# Designing a nanobody against acylphosphatase

The target is acylphosphatase: MTKALRINVTGRVQGVGFRYTAQQKASRLRLTGWVRNERDGSVEIRAEGEPEQLAALLDWLEAGGPPCSRISRIDHFPVEPQGTFSRFSVEY

The starting nanobody, numbered sequentially rather than by an antibody scheme: QVQLVESGGGLVQAGGSLRLSCVVSGSISGRYTVGWYRQAPGKQRELVAAISDDGRIIYVDSVKGRFTISKDNAKKTVYLQMNSLKPEDTADYFCNLWYWRGILNDVWGQGTQVTVSS

The two are predicted to dock like this:
């Protein structure tokens, strides 16, 4: 059953290749959605897919996420799946 | 096993306030988040605010500064204080408990209706 999460990641997460690396990880997990930089310096992710793959994405973030980033906080919450994404993309 | 019961909805004039309660019963294990969601007629259910087991809080932009989410662990209750209510806040309000590791095991309450008249 498809589920969706909105995830906000705080720390040294912009300007370090975070979005590209998150896109690659989410795509390997067969998740759809997007990742984008926020004006407050955080990174926002919307991910849709199977609960196991969503949990794997969260586990990866909790383990440190992209190698060059330093994550200080991860906030996440369920949202309704839109069902409109065909891939996981970087948004601006 | 886990059950959620919402209360506190009703009819209120614009500018008014309501406090919603979500009582959580049953055993909770692992990391989780409780969120308040709303659904207006003909629209998708959307997040309003959420609070994690470790106390982290998120609000959507449309309610920041007007709504406050909180919890009372002794009473196993999550509250949503809604101030400065607007007609566009009219919706069914639901609480949801989401387990980080409990795939397909999120839990919804039955909902409580909030109607804001102009």
């Amino acid at each position: 059953m498809t589920k969706a999460l909105r995830i906000n990641v705080t720390g040294r997460v912009q300007g370090v290749g975070f979005r590209y690396t998150a896109q690659q990880k989410a795509s390997r997990l067969r998740l759809t959605g997007w990742v984008r930089n926020e004006r407050d310096g955080s990174v926002e992710i919307r991910a849709e897919g199977e609960p196991e793959q969503l949990a794997a994405l969260l586990d990866w973030l909790e383990a440190g996420g992209p190698p060059c980033s330093r994550i200080s906080r991860i906030d996440h919450f369920p949202v309704e799946p839109q069902g409109t994404f065909s891939r996981f993309s970087v948004e601006y | 096993q886990v059950q959620l019961v919402e209360s506190g909805g009703g009819l209120v004039q614009a500018g008014g306030s309501l406090r919603l309660s979500c009582v959580v019963s049953g055993s909770i294990s692992g990391r989780y988040t409780v969120g308040w969601y709303r659904q207006a007629p003909g629209k998708q259910r959307e997040l309003v605010a959420a609070i994690s087991d470790d106390g982290r809080i998120i609000y959507v932009d449309s309610v920041k500064g007007r709504f406050t989410i909180s919890k009372d662990n002794a009473k196993k209750t999550v509250y949503l204080q809604m101030n400065s209510l607007k007609p566009e806040d009219t919706a069914d309000y639901f609480c949801n408990l989401w387990y980080w590791r409990g795939i397909l095991n999120d839990v919804w309450g039955q909902g409580t209706q909030v109607t804001v008249s102009s």

Every structure and binding outcome described here is a computational prediction, not a measurement.

## Trial 1: R31I, I58H and R101K

How does the starting nanobody respond to one mutation in each binding loop, CDR1, CDR2 and CDR3?

Result: It is predicted to bind much more weakly. Originally, its R31 and R101 form salt bridges with target E62 and D59, respectively, and its I58 rests against target F77. The variant cannot be placed reliably on the target, and no single mutation can be blamed. The starting design stays.

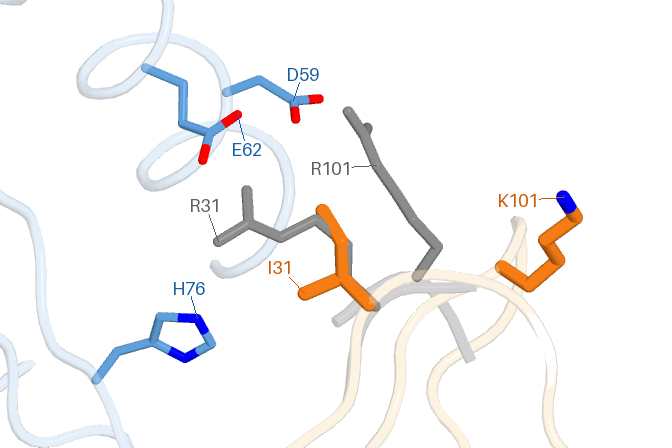
R31I and R101K, overlaid on the earlier pose near target D59, E62 and H76, with old side chains gray, new ones orange and target residues blue. Dashes in these pictures mark polar contacts in a single prediction; the text follows the consensus of the predictions, so the two can differ.

## Trial 2: I58H

What does the CDR2 mutation I58H do alone?

Result: Predicted binding is essentially unchanged. Histidine lies against target F77 as isoleucine does, and binder W98 also reaches that ring. Either side chain seems an adequate partner for F77 in this setting. The mutation is not kept.

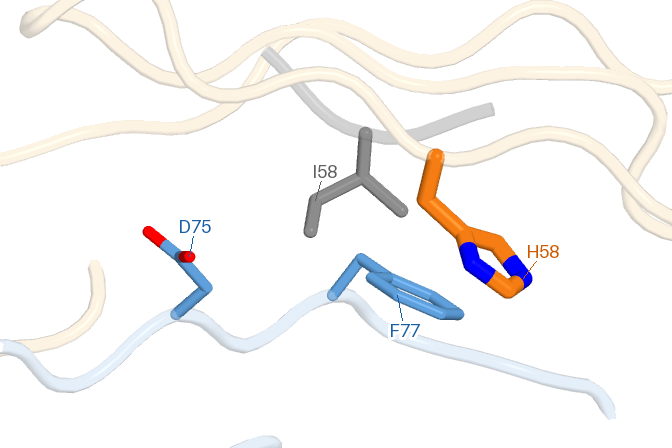
I58H beside target D75 and F77.

## Trial 3: A50L, W100T and I103V

What follows from combining A50L in CDR2 with W100T and I103V in CDR3?

Result: The variant roughly matches the starting design in silico and is set aside. Threonine gives up the tryptophan's packing against target E62 and H76, and binder R101 loses its salt bridge. Meanwhile, L50 makes fuller contact with target F77, and V103 with target P51 and E52. These gains may offset the losses.

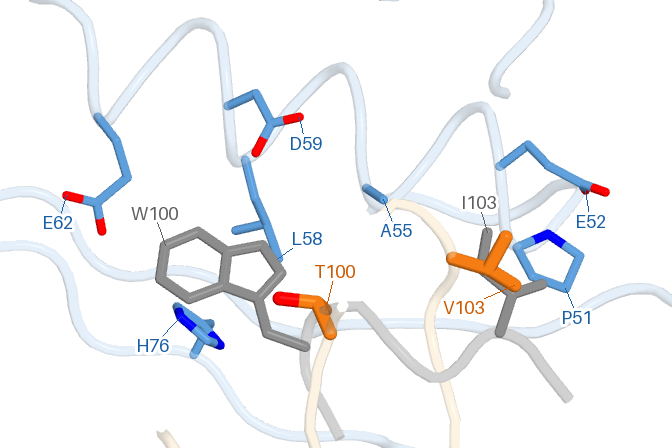
W100T and I103V among target P51, E52, L58, E62 and H76.

## Trial 4: D106S

Does it matter if D106S removes a negative charge from CDR3?

Result: Modelled binding stays about level. The aspartate forms a salt bridge with target K3, whereas serine finds no lasting partner. That charge pair apparently adds little, as is common when water competes for both groups. D106 stays.

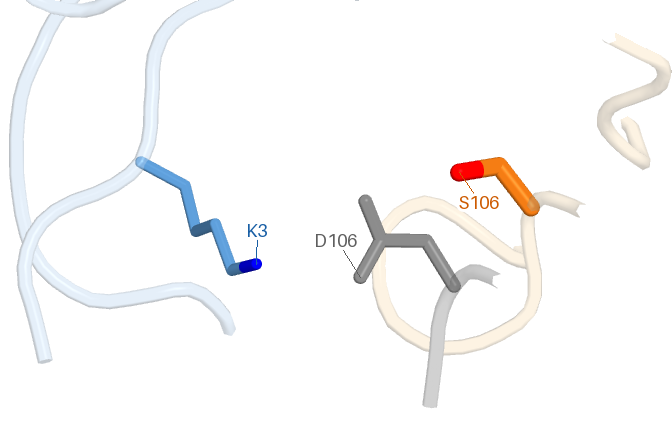
D106S near target K3.

## Trial 5: R101K

How does R101K, exchanging one positive CDR3 residue for another, fare alone?

Result: It is predicted to improve binding and gives the best design so far. The salt bridge to target D59 disappears, and lysine has no stable contact of its own. Elsewhere, binder I57 gains a backbone hydrogen bond to target R73, binder W100 meets target A55, and the backbones of binder L104 and target P51 hydrogen-bond. The benefit may therefore be indirect, arising from how the loops settle.

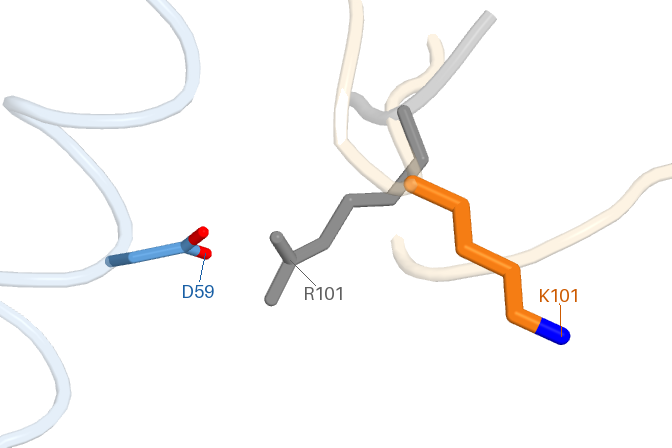
R101K near target D59.

## Trial 6: S52I, I58H and I103V

With K101 carried forward, what do S52I and I58H in CDR2 and I103V in CDR3 do?

Result: The combination underperforms in silico and is dropped. The pose shifts, with I52 only grazing target F77, position 58 moving from target D75 to F77, and position 103 leaving target P51 and E52. Binder D54 and R56 gain salt bridges to target R73 and D75, but the binder's R31 bridge and I57 hydrogen bond vanish. New charge pairs evidently need not mean a net gain.

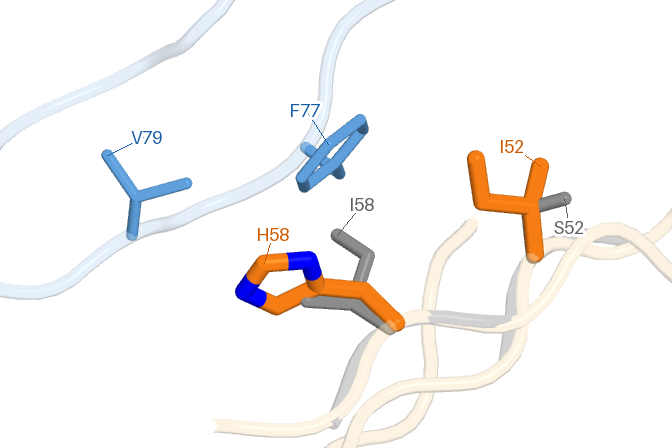
I58H and S52I near target F77 and V79, with the old binder overlaid on the new pose.

## Trial 7: R31I

What happens when R31I alone puts a hydrophobic side chain in CDR1?

Result: Predicted binding is severely impaired, so R31 stays. Isoleucine cannot reproduce arginine's salt bridge to target E62, and no dependable pose emerges. A long, positive side chain here probably helps orient the nanobody, which could also account for trial 1.

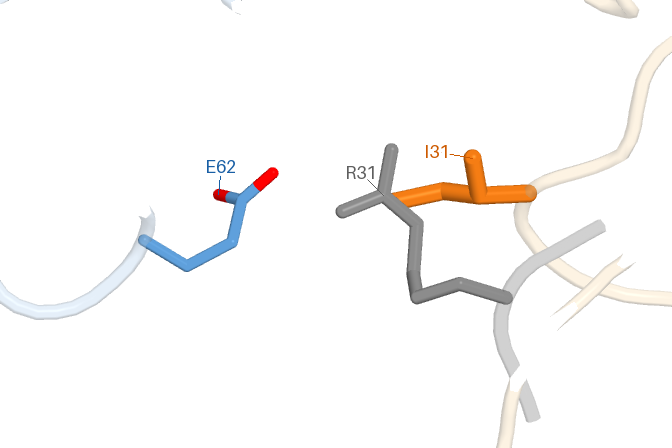
R31I near target E62.

## Trial 8: I57V, N96F and W100F

How do I57V in CDR2 and two phenylalanines in CDR3, N96F and W100F, affect the design?

Result: It underperforms by a wide margin in silico. Beforehand, the backbone of I57 bonds to target R73, N96 skims target P78, and W100 covers target A55, L58 and H76. Phenylalanine offers less surface than tryptophan and more bulk than asparagine, but the variant's placement is too uncertain to reveal which change matters. None is retained.

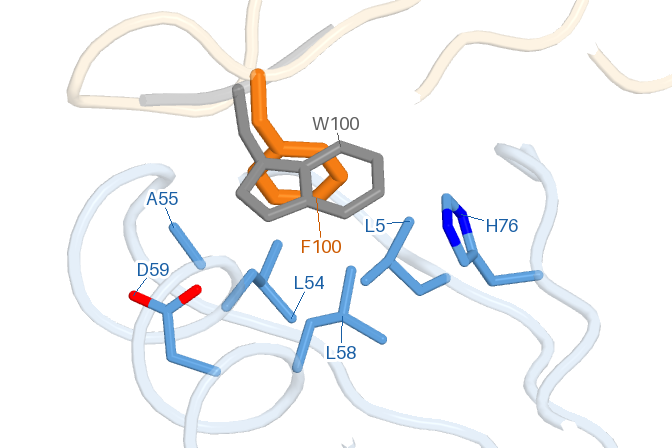
W100F among target L5, L54, A55, L58, D59 and H76.

## Trial 9: I58H

What does I58H do now that the binder carries K101?

Result: Here it is predicted to impair binding and is rejected. Histidine contacts target F77, whereas isoleucine in this design lies against target D75. Despite gains that include a bridge from binder R56 to target D75, binder R31 loses target E62 and binder I57 loses target R73. A mutation that is neutral in trial 2 seems to disturb the arrangement reached with K101.

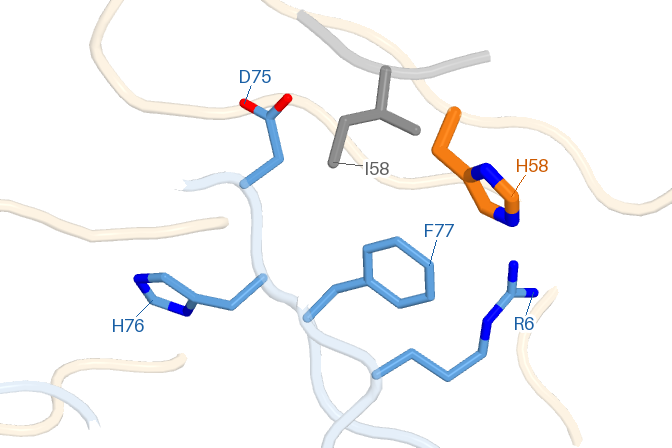
I58H beside target R6, D75, H76 and F77.

## Trial 10: W100Q

What is the effect of W100Q, which trades an aromatic CDR3 side chain for a polar one?

Result: The variant underperforms the best design so far in silico. In a shifted pose, glutamine contacts target D75 and hydrogen-bonds with target H76, but lacks tryptophan's packing against A55 and L58 on the target helix. Binder R31 also switches from target E62 to D75. The new polar contacts apparently do not repay what is lost, and W100 stays.

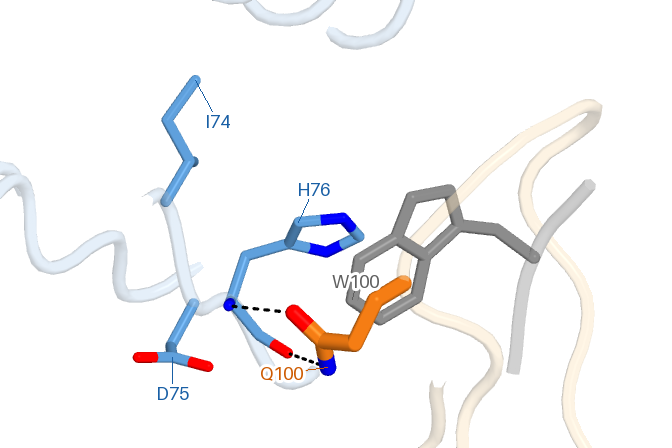
W100Q near target I74, D75 and H76, with the old binder overlaid on the new pose.

## Trial 11: I58H, I103V and L104G

What happens when I58H in CDR2 comes with I103V and L104G in CDR3?

Result: Predicted binding improves greatly, and all three join K101 in the best design so far. Glycine gives up leucine's packing against target L5, P51 and L54, and the pose shifts. V103 now sits against target P51, L54 and A55, and H58 against target F77. Binder R31 leaves target E62 for D75 and the I74 backbone, while binder K101 bridges target D59 and E62.

Small, flexible glycine may let CDR3 reseat with valine on the hydrophobic patch. L104G is never tested alone, however, so the credit belongs to the combination.

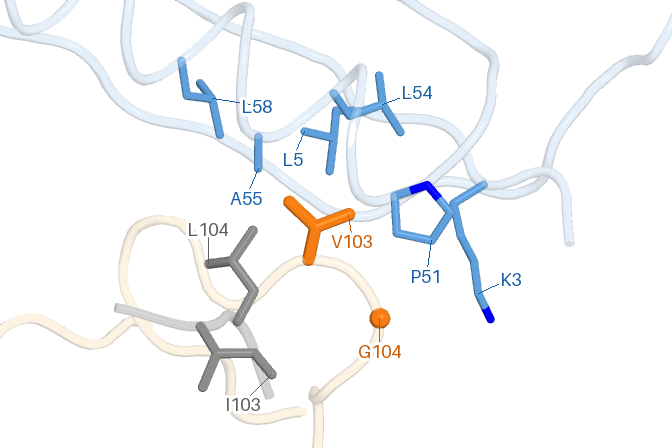
I103V and L104G near target K3, L5, P51, L54 and A55, with the old binder overlaid on the new pose.

## Trial 12: Y99W, G102P and D106Y

How does this design respond to Y99W, G102P and D106Y, all in CDR3?

Result: It underperforms heavily in silico, and the mutations are discarded. The nanobody adopts a different pose, where Y106 lies against target K3 and P78, while positions 99 and 102 lose their faint contact with target H76. Proline's rigidity or the larger rings may reshape the loop, but their effects cannot be separated.

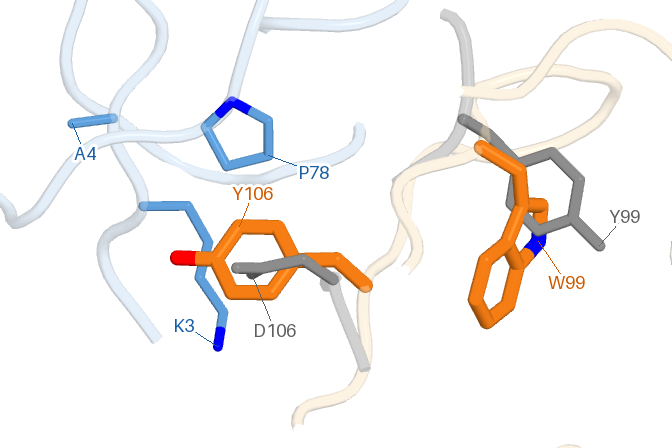
D106Y and Y99W near target K3, A4 and P78, with the old binder overlaid on the new pose.

## Trial 13: K101R

What comes of K101R, which restores the original CDR3 arginine?

Result: The reversal is predicted to impair binding, so lysine stays. Lysine lies along target L58, pairs with target D59 and E62, and bonds through its backbone to target H76. Arginine retains only the E62 bridge, and binder R31 loses its hold on target I74 and D75. Since both residues are positive, shape probably matters as well as charge.

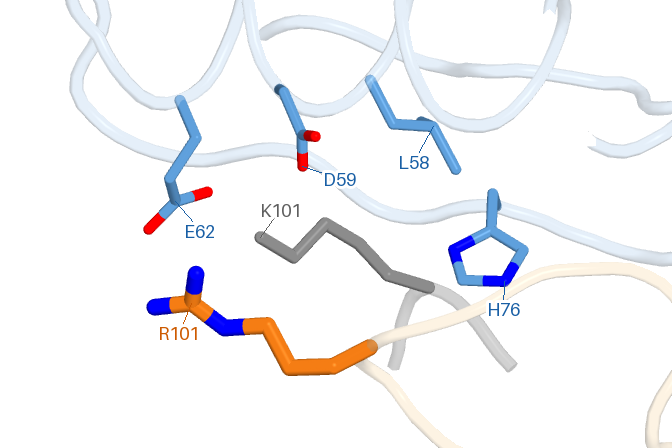
K101R among target L58, D59, E62 and H76.

## Trial 14: D54P, N96T and Y99L

What do D54P in CDR2 and N96T and Y99L in CDR3 do together?

Result: They impair computed binding and are not adopted. Proline removes the aspartate's salt bridge to target R73, and binder W100 comes away from target L58. Binder positions 96 and 99 have little contact before or after. The lost bridge is a plausible cause, though it is not isolated.

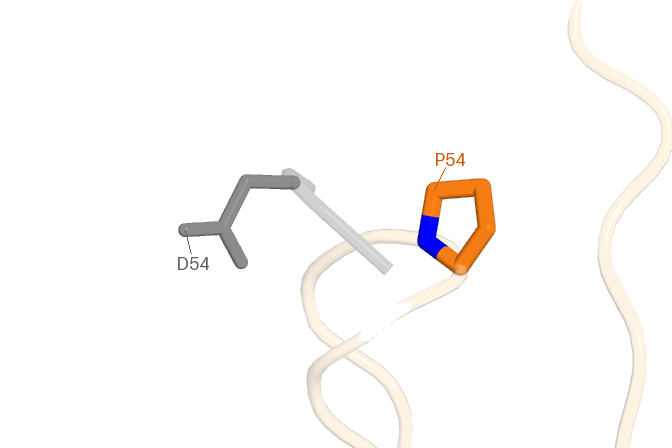
D54P, with the old binder overlaid on the new pose and no target residue near enough to draw.

## Trial 15: D54F, R56T and G102T

How does the design fare with D54F and R56T in CDR2 plus G102T in CDR3?

Result: A large loss of binding is predicted, and the variant is dropped. Binder D54 and R56 pair with the opposite charges of target R73 and D75, which their neutral replacements cannot do. T102 finds no steady partner, and binder R31 loses target I74 and D75. This suggests that charge matching along this target strand matters, although losing the glycine may contribute.

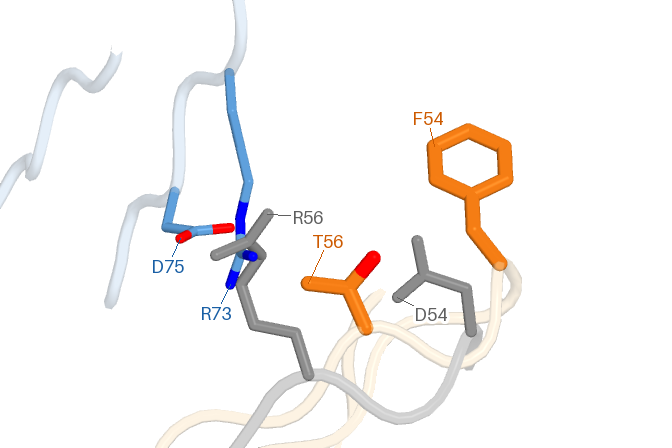
R56T and D54F beside target R73 and D75.

## Trial 16: W98V, K101S and G102A

What is the outcome of making W98V, K101S and G102A together in CDR3?

Result: In silico, the variant falls far below the best design so far and is rejected. No trustworthy pose is found. Valine is probably too small to replace tryptophan across target H76, F77 and P78, and serine cannot form lysine's salt bridges. Either change could be responsible, as could reduced flexibility at binder position 102.

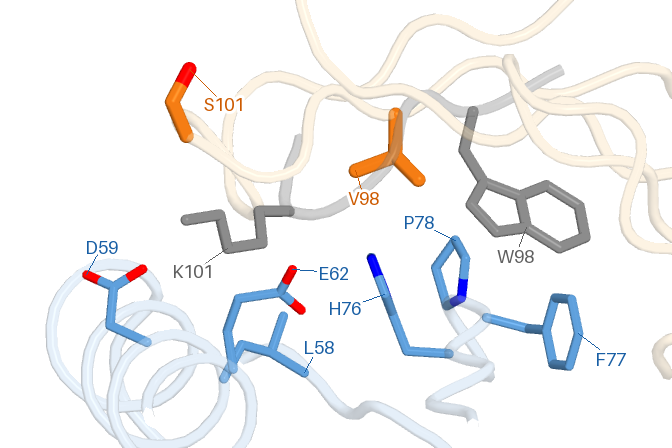
W98V and K101S near target L58, D59, E62, H76, F77 and P78.

## Trial 17: K101G

What if K101G alone removes this CDR3 side chain?

Result: The mutation is predicted to impair binding sharply and is not kept. Glycine holds none of lysine's contacts with target L58, D59, E62 or H76. The pose shifts and binder R31 again loses its partners, suggesting that lysine steadies the interface beyond its own loop.

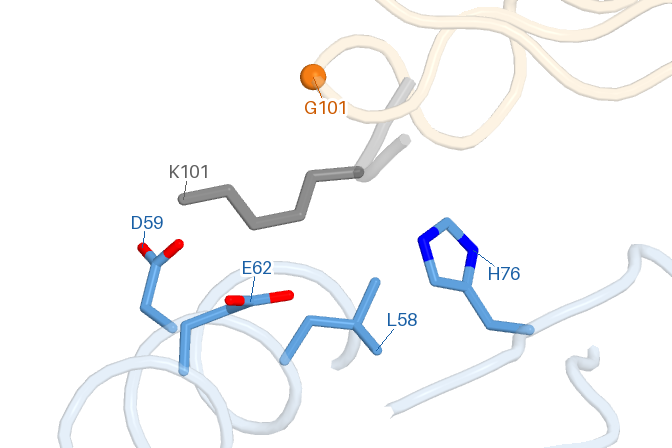
K101G among target L58, D59, E62 and H76.

## Trial 18: K101H

How does K101H, placing an imidazole ring at the same position, compare?

Result: Histidine greatly underperforms lysine in silico, so K101 remains. The ring only brushes target E62, and binder R31 loses target I74 and D75. Shorter and mostly uncharged at neutral pH, histidine seems poorly suited to spanning the helix's acidic residues.

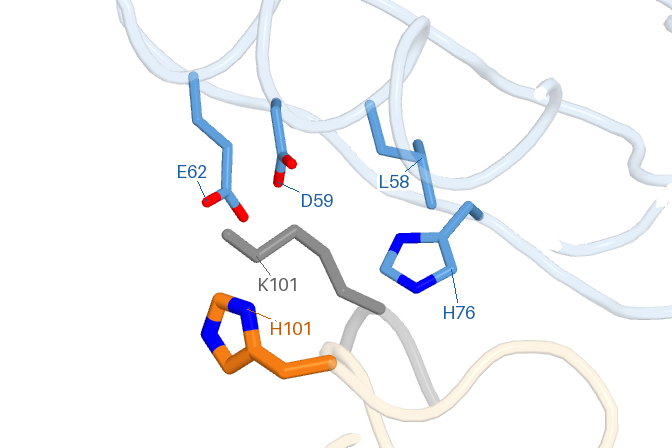
K101H among target L58, D59, E62 and H76.

## Trial 19: I57T

What does I57T do by making a CDR2 side chain smaller and more polar?

Result: Predicted binding hardly moves, and the mutation is not carried forward. Neither residue keeps a contact with the target in this pose, which probably explains the tolerance.

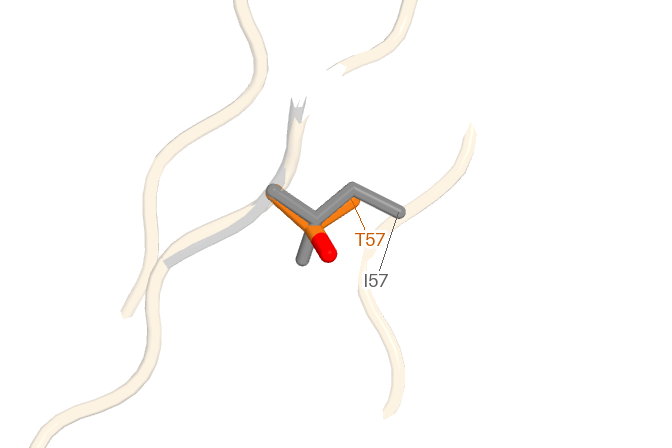
I57T, with no target residue near enough to draw.

## The final design and what the target wants

The overall best design comes from trial 11. It carries I58H, R101K, I103V and L104G, has a confidently modelled interface, and far outperforms the starting nanobody in silico.

Its sequence: QVQLVESGGGLVQAGGSLRLSCVVSGSISGRYTVGWYRQAPGKQRELVAAISDDGRIHYVDSVKGRFTISKDNAKKTVYLQMNSLKPEDTADYFCNLWYWKGVGNDVWGQGTQVTVSS

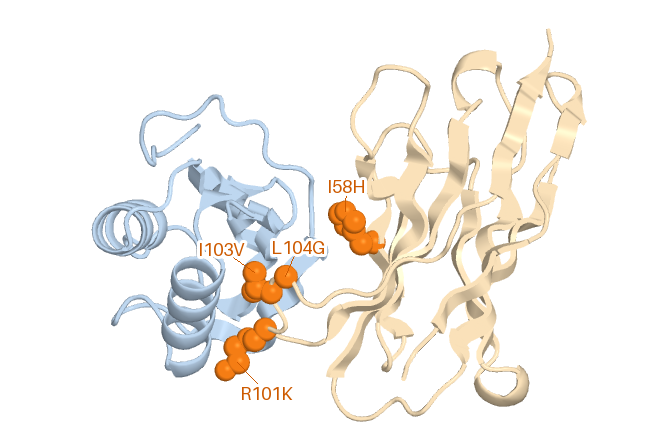
The whole final complex, with the target pale blue, the binder pale orange and side chains that differ from the start as orange spheres.

Against the target helix, the predictions favor lysine at binder position 101, reaching target D59 and E62. Beside it, they favor tryptophan at 100, covering target L58 and H76, although threonine is tolerated in one early combination. Binder V103 fits target P51, L54 and A55 when it comes together with G104 and H58.

Along the target strand, they favor complementary charges: binder R31 and R56 facing target D75, and binder D54 facing target R73. Of these, only R31 is tested alone, in an earlier pose. Farther along, target F77 and P78 take aromatic and hydrophobic partners, supplied by binder W98, H58 and A50 and framework residues Y37 and L47.

The predictions argue against replacing binder K101, even with arginine, against isoleucine at 31 or glutamine at 100, and against combinations that strip the CDR2 charges or shrink W98. They also favor judging each mutation in its current setting, since I58H is neutral in one design, harmful in another and part of the best combination.